How can a small helical protein grip a surface where greasy side chains lie right beside charged ones? That is the problem posed by this site on a lipoyl-binding domain-containing protein from Pediococcus: a binder has to cover nonpolar atoms without stranding their polar neighbours away from water.

Target sequence: MISLNITDVDHLLDKLEKMNFSEVDLEFDQVKIHVKKEKSGVSSNTERTVNLPNTNEVVIKSPMVGVVHLEKQLKAGKAIKQGEVVAQIESMKLFNDVTSTQAGTIATIHVKNGDPVAYDQPLMTLVKGNQNV

Starting 73-residue minibinder: SPSEEEKEELVKQFKILVEAAKKPGMSAEDFVKAYKENFSKVSLEELEYIYKNFKDEPLGAKILEIFIELKRQ

Every structure and outcome here comes from computer prediction, and nothing is measured in a lab.

At the start, binder Leu10, Phe14, Leu17, Phe39 and Val42 surround target Met92, while binder Gln13 hydrogen-bonds to target Glu90 and binder Glu46 pairs with target Lys93. Each mutant makes substitutions in the best binder so far, called the incumbent.

## Mutant 1

Q: What does Gln13→Met + Ile16→Leu + Asn38→Leu + Val42→Tyr do?

A: It is expected to reduce affinity sharply, and no reliable pose emerges. Binder Gln13 and Asn38 hydrogen-bond to target Glu90 and the target Ser91 backbone, respectively, which their nonpolar replacements cannot do. Tyrosine may also crowd target Met92 and Lys93.

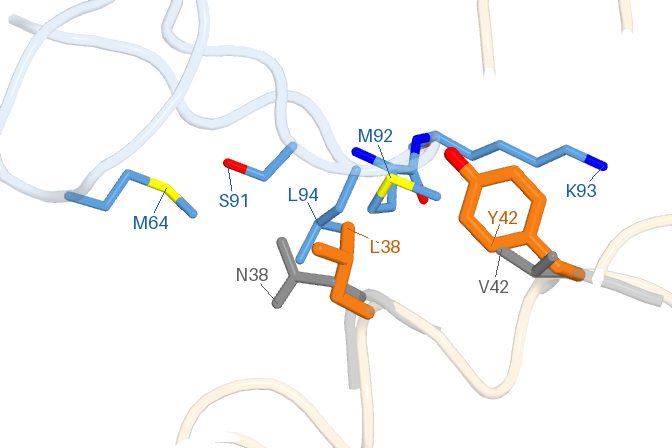
Asn38→Leu + Val42→Tyr is laid onto the earlier pose, with old side chains gray, new ones orange and target Met64 and Ser91 to Leu94 blue. Throughout, dashed lines are the polar contacts of just the one model drawn; the text follows the consensus of the predictions, so the two can differ.

## Mutant 2

Q: How does Gln13→Asp + Ile68→Leu + Arg72→Lys fare?

A: This set is expected to reduce affinity. Its placement is uncertain, but aspartate would bring a negative charge near target Glu90, a plausible repulsion. Binder Ile68 and Arg72, in helix 5, have no lasting contacts to lose.

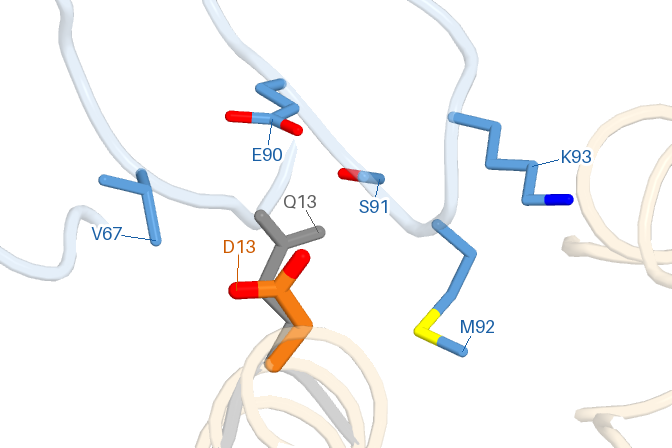
Gln13→Asp is overlaid on the earlier pose near target Val67, Glu90 and Met92.

## Mutant 3

Q: What about Gln13→His + Ala34→Pro?

A: Reduced affinity is expected, with no dependable pose. Histidine alters the hydrogen-bonding group facing target Glu90, and proline restricts a binder loop position with no settled target contact. Neither can be blamed alone.

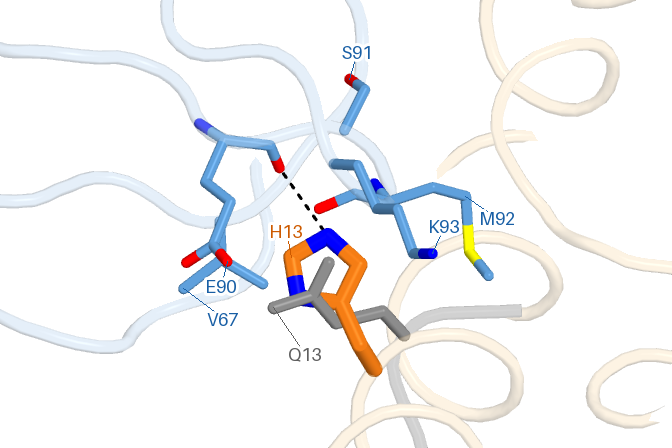
Gln13→His appears with target Val67 and Glu90 to Lys93.

## Mutant 4

Q: What follows from Leu10→Val + Phe39→Trp?

A: The pair is expected to reduce affinity. Both original residues rest against target Met92. Shorter valine may leave a gap and larger tryptophan may intrude, though the pose is too uncertain to tell.

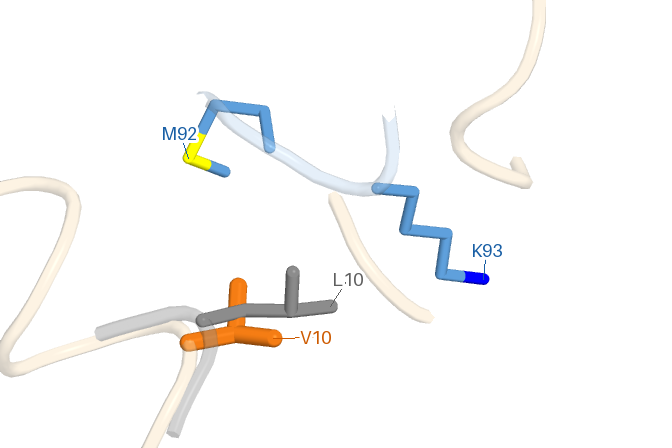
Leu10→Val is set on the earlier pose beside target Met92 and Lys93.

## Mutant 5

Q: How does Leu10→Ser + Leu17→Lys + Val42→Ala + Glu46→Leu compare?

A: It is expected to reduce affinity greatly, and the binder cannot be placed reliably. Likely costs are thinner nonpolar cover over target Met92, a charge beside target Val65, and loss of the salt bridge to target Lys93.

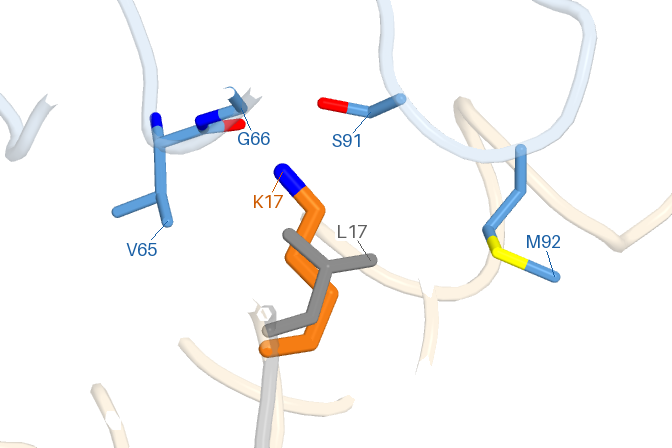
Leu17→Lys is superimposed on the earlier pose near target Val65, Ser91 and Met92.

## Mutant 6

Q: What happens with Leu17→Met + Asn38→Trp?

A: A large reduction in affinity is expected, without a trustworthy pose. Tryptophan may not fit where asparagine, in binder helix 3, meets target Ser91 and Leu94. Methionine also changes the shape offered to target Val65 and Met92.

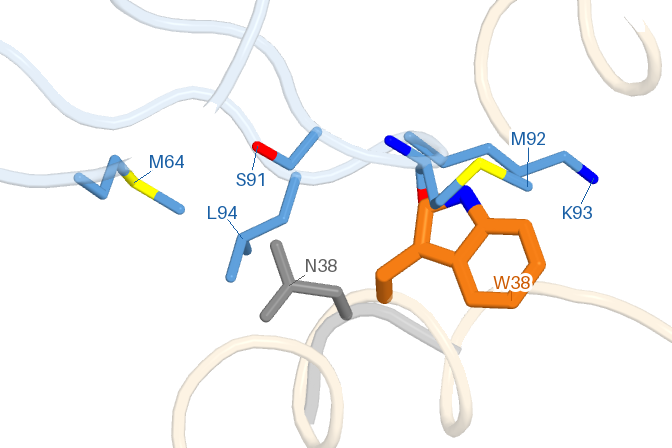
Asn38→Trp is laid onto the earlier pose beside target Met64, Ser91 and Leu94.

## Mutant 7

Q: And Phe14→Ile + Ile16→Leu + Phe39→Trp + Glu46→His?

A: These substitutions are expected to reduce affinity severely, leaving the starting design as the incumbent. They replace both phenylalanines touching target Met92 and the acid paired with target Lys93. Either could matter, but the new contacts are unresolved.

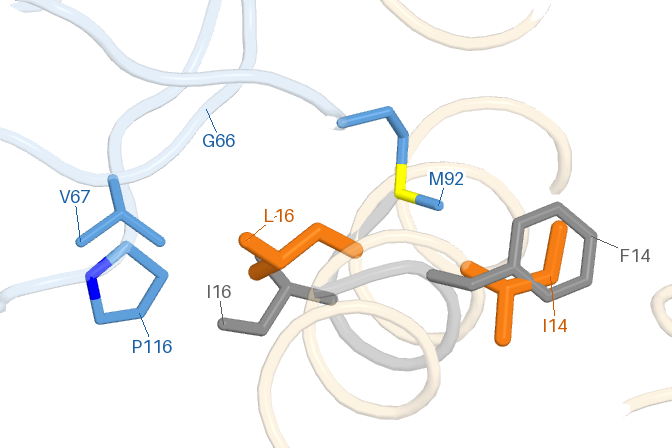
Ile16→Leu + Phe14→Ile is overlaid on the earlier pose with target Val67, Met92 and Pro116.

## Mutant 8

Q: What is the effect of Gln13→His + Leu17→Ile + Lys41→Leu?

A: It is expected to enhance affinity, and this mutant becomes the incumbent. In a shifted pose, binder Leu41 keeps lysine's backbone hydrogen bond to target Lys93 but now nestles among target Leu16, Met19, Leu26 and Leu94, a patch suited to a nonpolar side chain. Binder His13 loses the hydrogen bond to target Glu90, keeps the one to the target Met92 backbone and reaches target Val67. Binder Ile17 stays on target Ser91 and Met92 but leaves target Val65.

Burying the new patch is an attractive explanation, though nothing isolates it. Histidine also features in mutant 3, so its context probably matters.

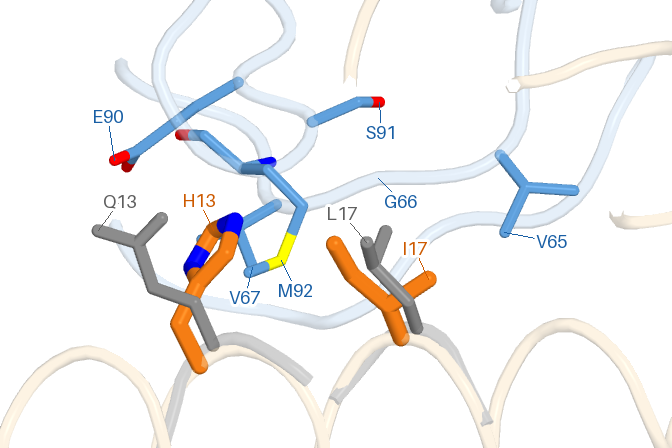
Gln13→His + Leu17→Ile is shown near target Val65, Val67, Glu90 and Met92, with the old binder laid onto the new pose.

## Mutant 9

Q: How does Pro24→Ala + Ala34→Pro + Tyr35→Leu + Tyr49→Phe fare?

A: Enhanced affinity is expected, and all four are carried forward. Binder loop position 35 trades tyrosine's contacts with target Val65 and Ser91 for target Met64, which binder Pro34 also meets. Binder Ala24 only grazes target Ala118, and binder Phe49 stays clear. Elsewhere, binder Met26 gains target Ala118 and Tyr119, and binder Phe31 gains target Val65. This wider packing may outweigh lost hydrogen bonds to target Val65 and Lys15.

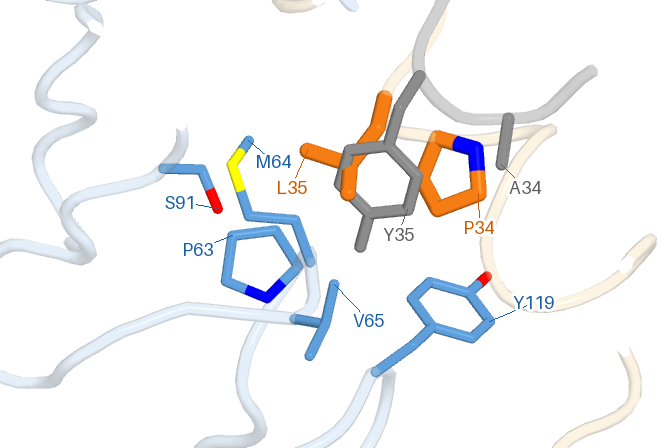
Tyr35→Leu + Ala34→Pro appears with target Met64, Val65, Ser91 and Tyr119.

## Mutant 10

Q: What does Lys12→Arg + Asp30→Glu do?

A: The pair is expected to enhance affinity and joins the incumbent. Both substitutions preserve charge, and neither position holds a target contact before or after. Binder Glu37 gains a hydrogen bond to the target Asn20 backbone while binder Ile17 leaves target Met92, but the contacts offer no clear cause.

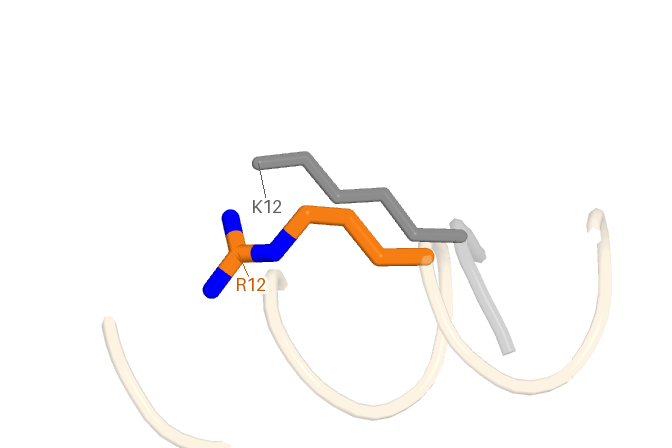
Lys12→Arg is shown with no target residue near enough to draw.

## Mutant 11

Q: What comes of Phe14→Leu + Phe31→Tyr + Asn38→Asp + Phe39→Tyr?

A: The combination is expected to reduce affinity steeply, and no clear pose remains. The tyrosines may bury hydroxyls against nonpolar target Val65 and Met92, while leucine removes a ring from the latter. Aspartate's side chain cannot donate asparagine's hydrogen bond to the target Ser91 backbone.

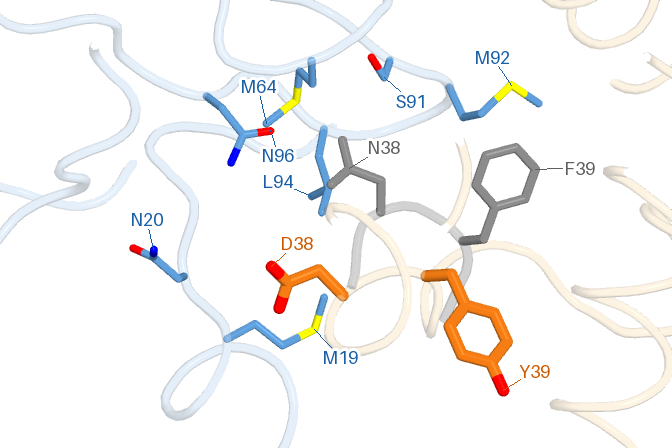
Asn38→Asp + Phe39→Tyr is set on the earlier pose near target Ser91, Met92, Leu94 and Asn96.

## Mutant 12

Q: What about Lys52→Glu + Arg72→Lys, in helices 4 and 5?

A: Reduced affinity is expected. Neither position engages the target steadily in either design. Binder His13 loses its packing against target Ser91, but the link to these substitutions is unexplained.

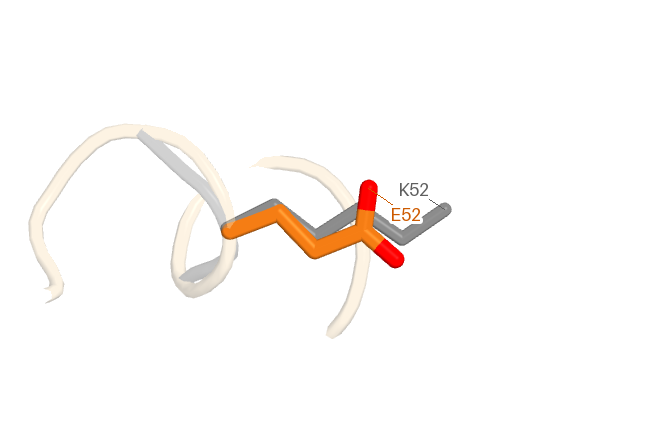
Lys52→Glu is shown with the old binder laid onto the new pose and no target residue in range.

## Mutant 13

Q: How does Ala20→Glu + Pro34→Ala + Leu35→Phe + Phe39→Pro compare?

A: It is expected to reduce affinity greatly. The pose shifts, and binder positions 10 and 39 both leave target Met92, perhaps because proline removes a ring and disturbs helix 3. Binder Glu20 keeps target Pro116 but loses target Val117, while binder Ala34 and Phe35 still touch target Met64.

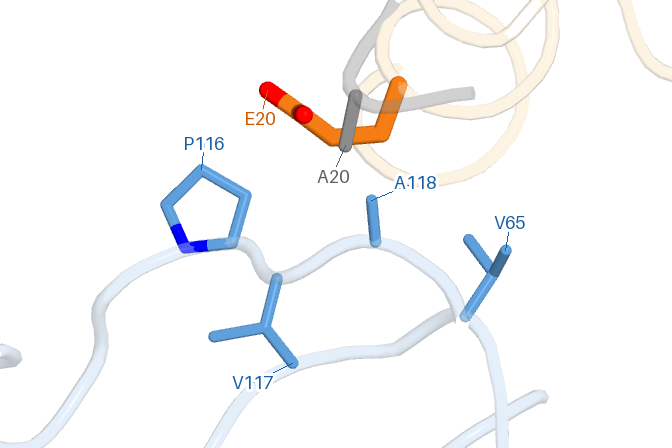
Ala20→Glu appears beside target Val65, Pro116, Val117 and Ala118.

## Mutant 14

Q: What happens with Ser1→Tyr + His13→Lys?

A: Affinity is expected to be much reduced. Lysine forms a salt bridge with target Glu90 but, as the pose shifts, gives up histidine's hydrogen bonds to the target backbone and its packing against target Val67, Ser91 and Met92. Binder position 1 also loses its backbone bond to target Asp29. A new charge pair apparently cannot repay these losses.

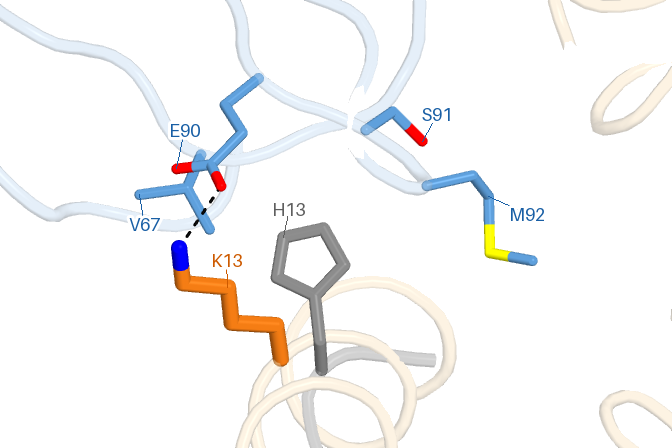
His13→Lys is shown with target Val67, Glu90, Ser91 and Met92.

## Mutant 15

Q: And Glu9→Arg + Val18→Leu, both in helix 1?

A: They are expected to enhance affinity, giving a new incumbent. Neither original residue has a stable contact at this stage, nor does the leucine. Arginine only brushes target Glu90, Met92 and Lys93, though its charge may suit the nearby acid. Binder Ser3 gains a hydrogen bond to target Glu27, and binder Ile17 now meets target Val65.

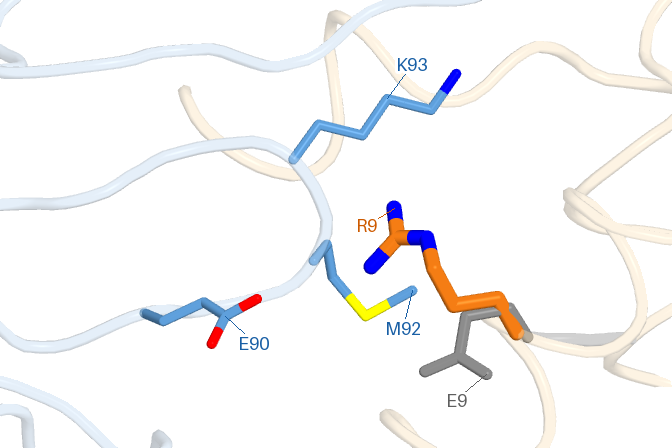
Glu9→Arg appears near target Glu90, Met92 and Lys93.

## Mutant 16

Q: What does Arg9→Trp + Ile16→Trp + Glu37→Trp do?

A: The trio is expected to reduce affinity. The rings do find partners in target Glu90, Met92, Val67, Pro116 and Leu94. However, binder position 37 leaves target Met19 and Asn20, and the binder's N-terminus loses hydrogen bonds to target Glu27 and Asp29, which may outweigh the added packing.

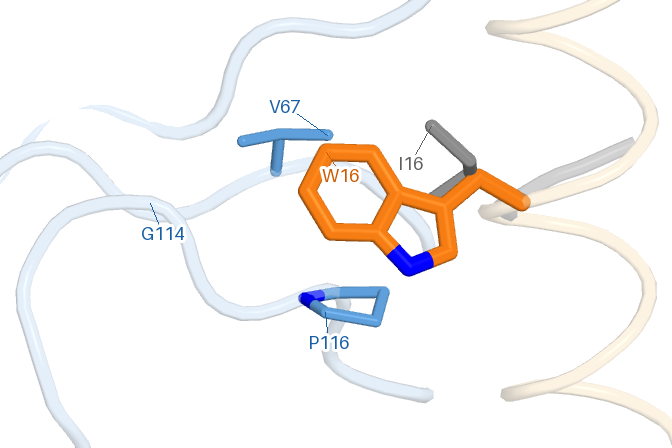
Ile16→Trp is shown beside target Val67, Gly114 and Pro116.

## Mutant 17

Q: How does Glu6→Asp + Ala20→Thr + Glu30→Pro + Ile50→Gln fare?

A: A large reduction in affinity is expected, with no reliable pose. Threonine may crowd target Pro116 and Val117, and aspartate shortens a side chain lying against target Glu27. Binder positions 30 and 50 hardly touch the target, so proline and glutamine might instead unsettle the binder's fold.

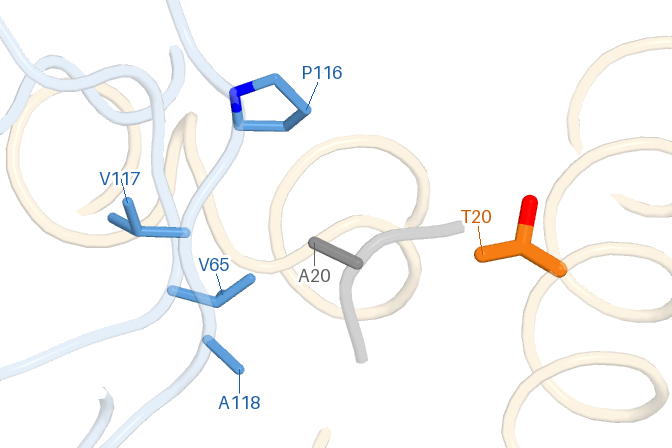
Ala20→Thr is overlaid on the earlier pose near target Val65, Pro116 and Val117.

## What this target wants

The overall best is mutant 15, which also carries the substitutions of mutants 8, 9 and 10 and is predicted to bind far better than the start.

Final sequence: SPSEEEKERLVRHFKIILEAAKKAGMSAEEFVKPLKENFSLVSLEELEFIYKNFKDEPLGAKILEIFIELKRQ

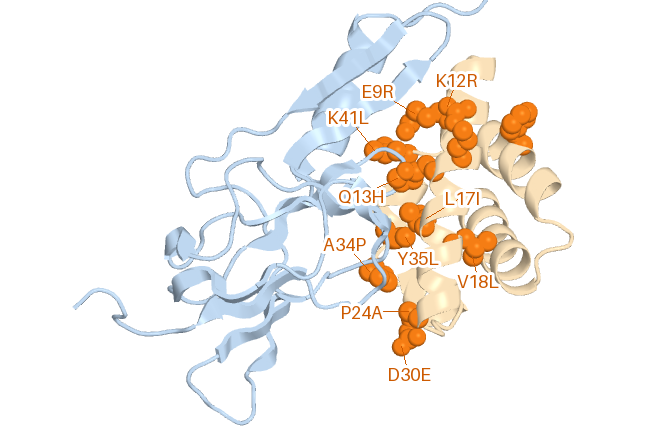
The whole final complex shows the target in pale blue, the binder in pale orange and side chains that differ from the start as orange spheres.

The predictions favor a nonpolar collar around target Met92, formed by binder Leu10, Phe14 and Phe39. They also favor extending the packing outward: binder Leu41 on the patch around target Leu94, binder Pro34 and Leu35 on target Met64, binder Ile17, Met26 and Phe31 on target Val65, and binder Ile16 and small Ala20 on target Pro116.

The favored polar residues have definite partners. Binder His13, Glu37 and Asn38 hydrogen-bond to the target backbone, binder Glu46 pairs with target Lys93, and binder Ser1 and Ser3 hold target Asp29 and Glu27.

Because substitutions always come in groups, the warnings are inferences. The predictions argue against resizing the collar residues, putting a charge at binder position 13, replacing the amide at binder position 38, or adding bulk at the expense of existing hydrogen bonds.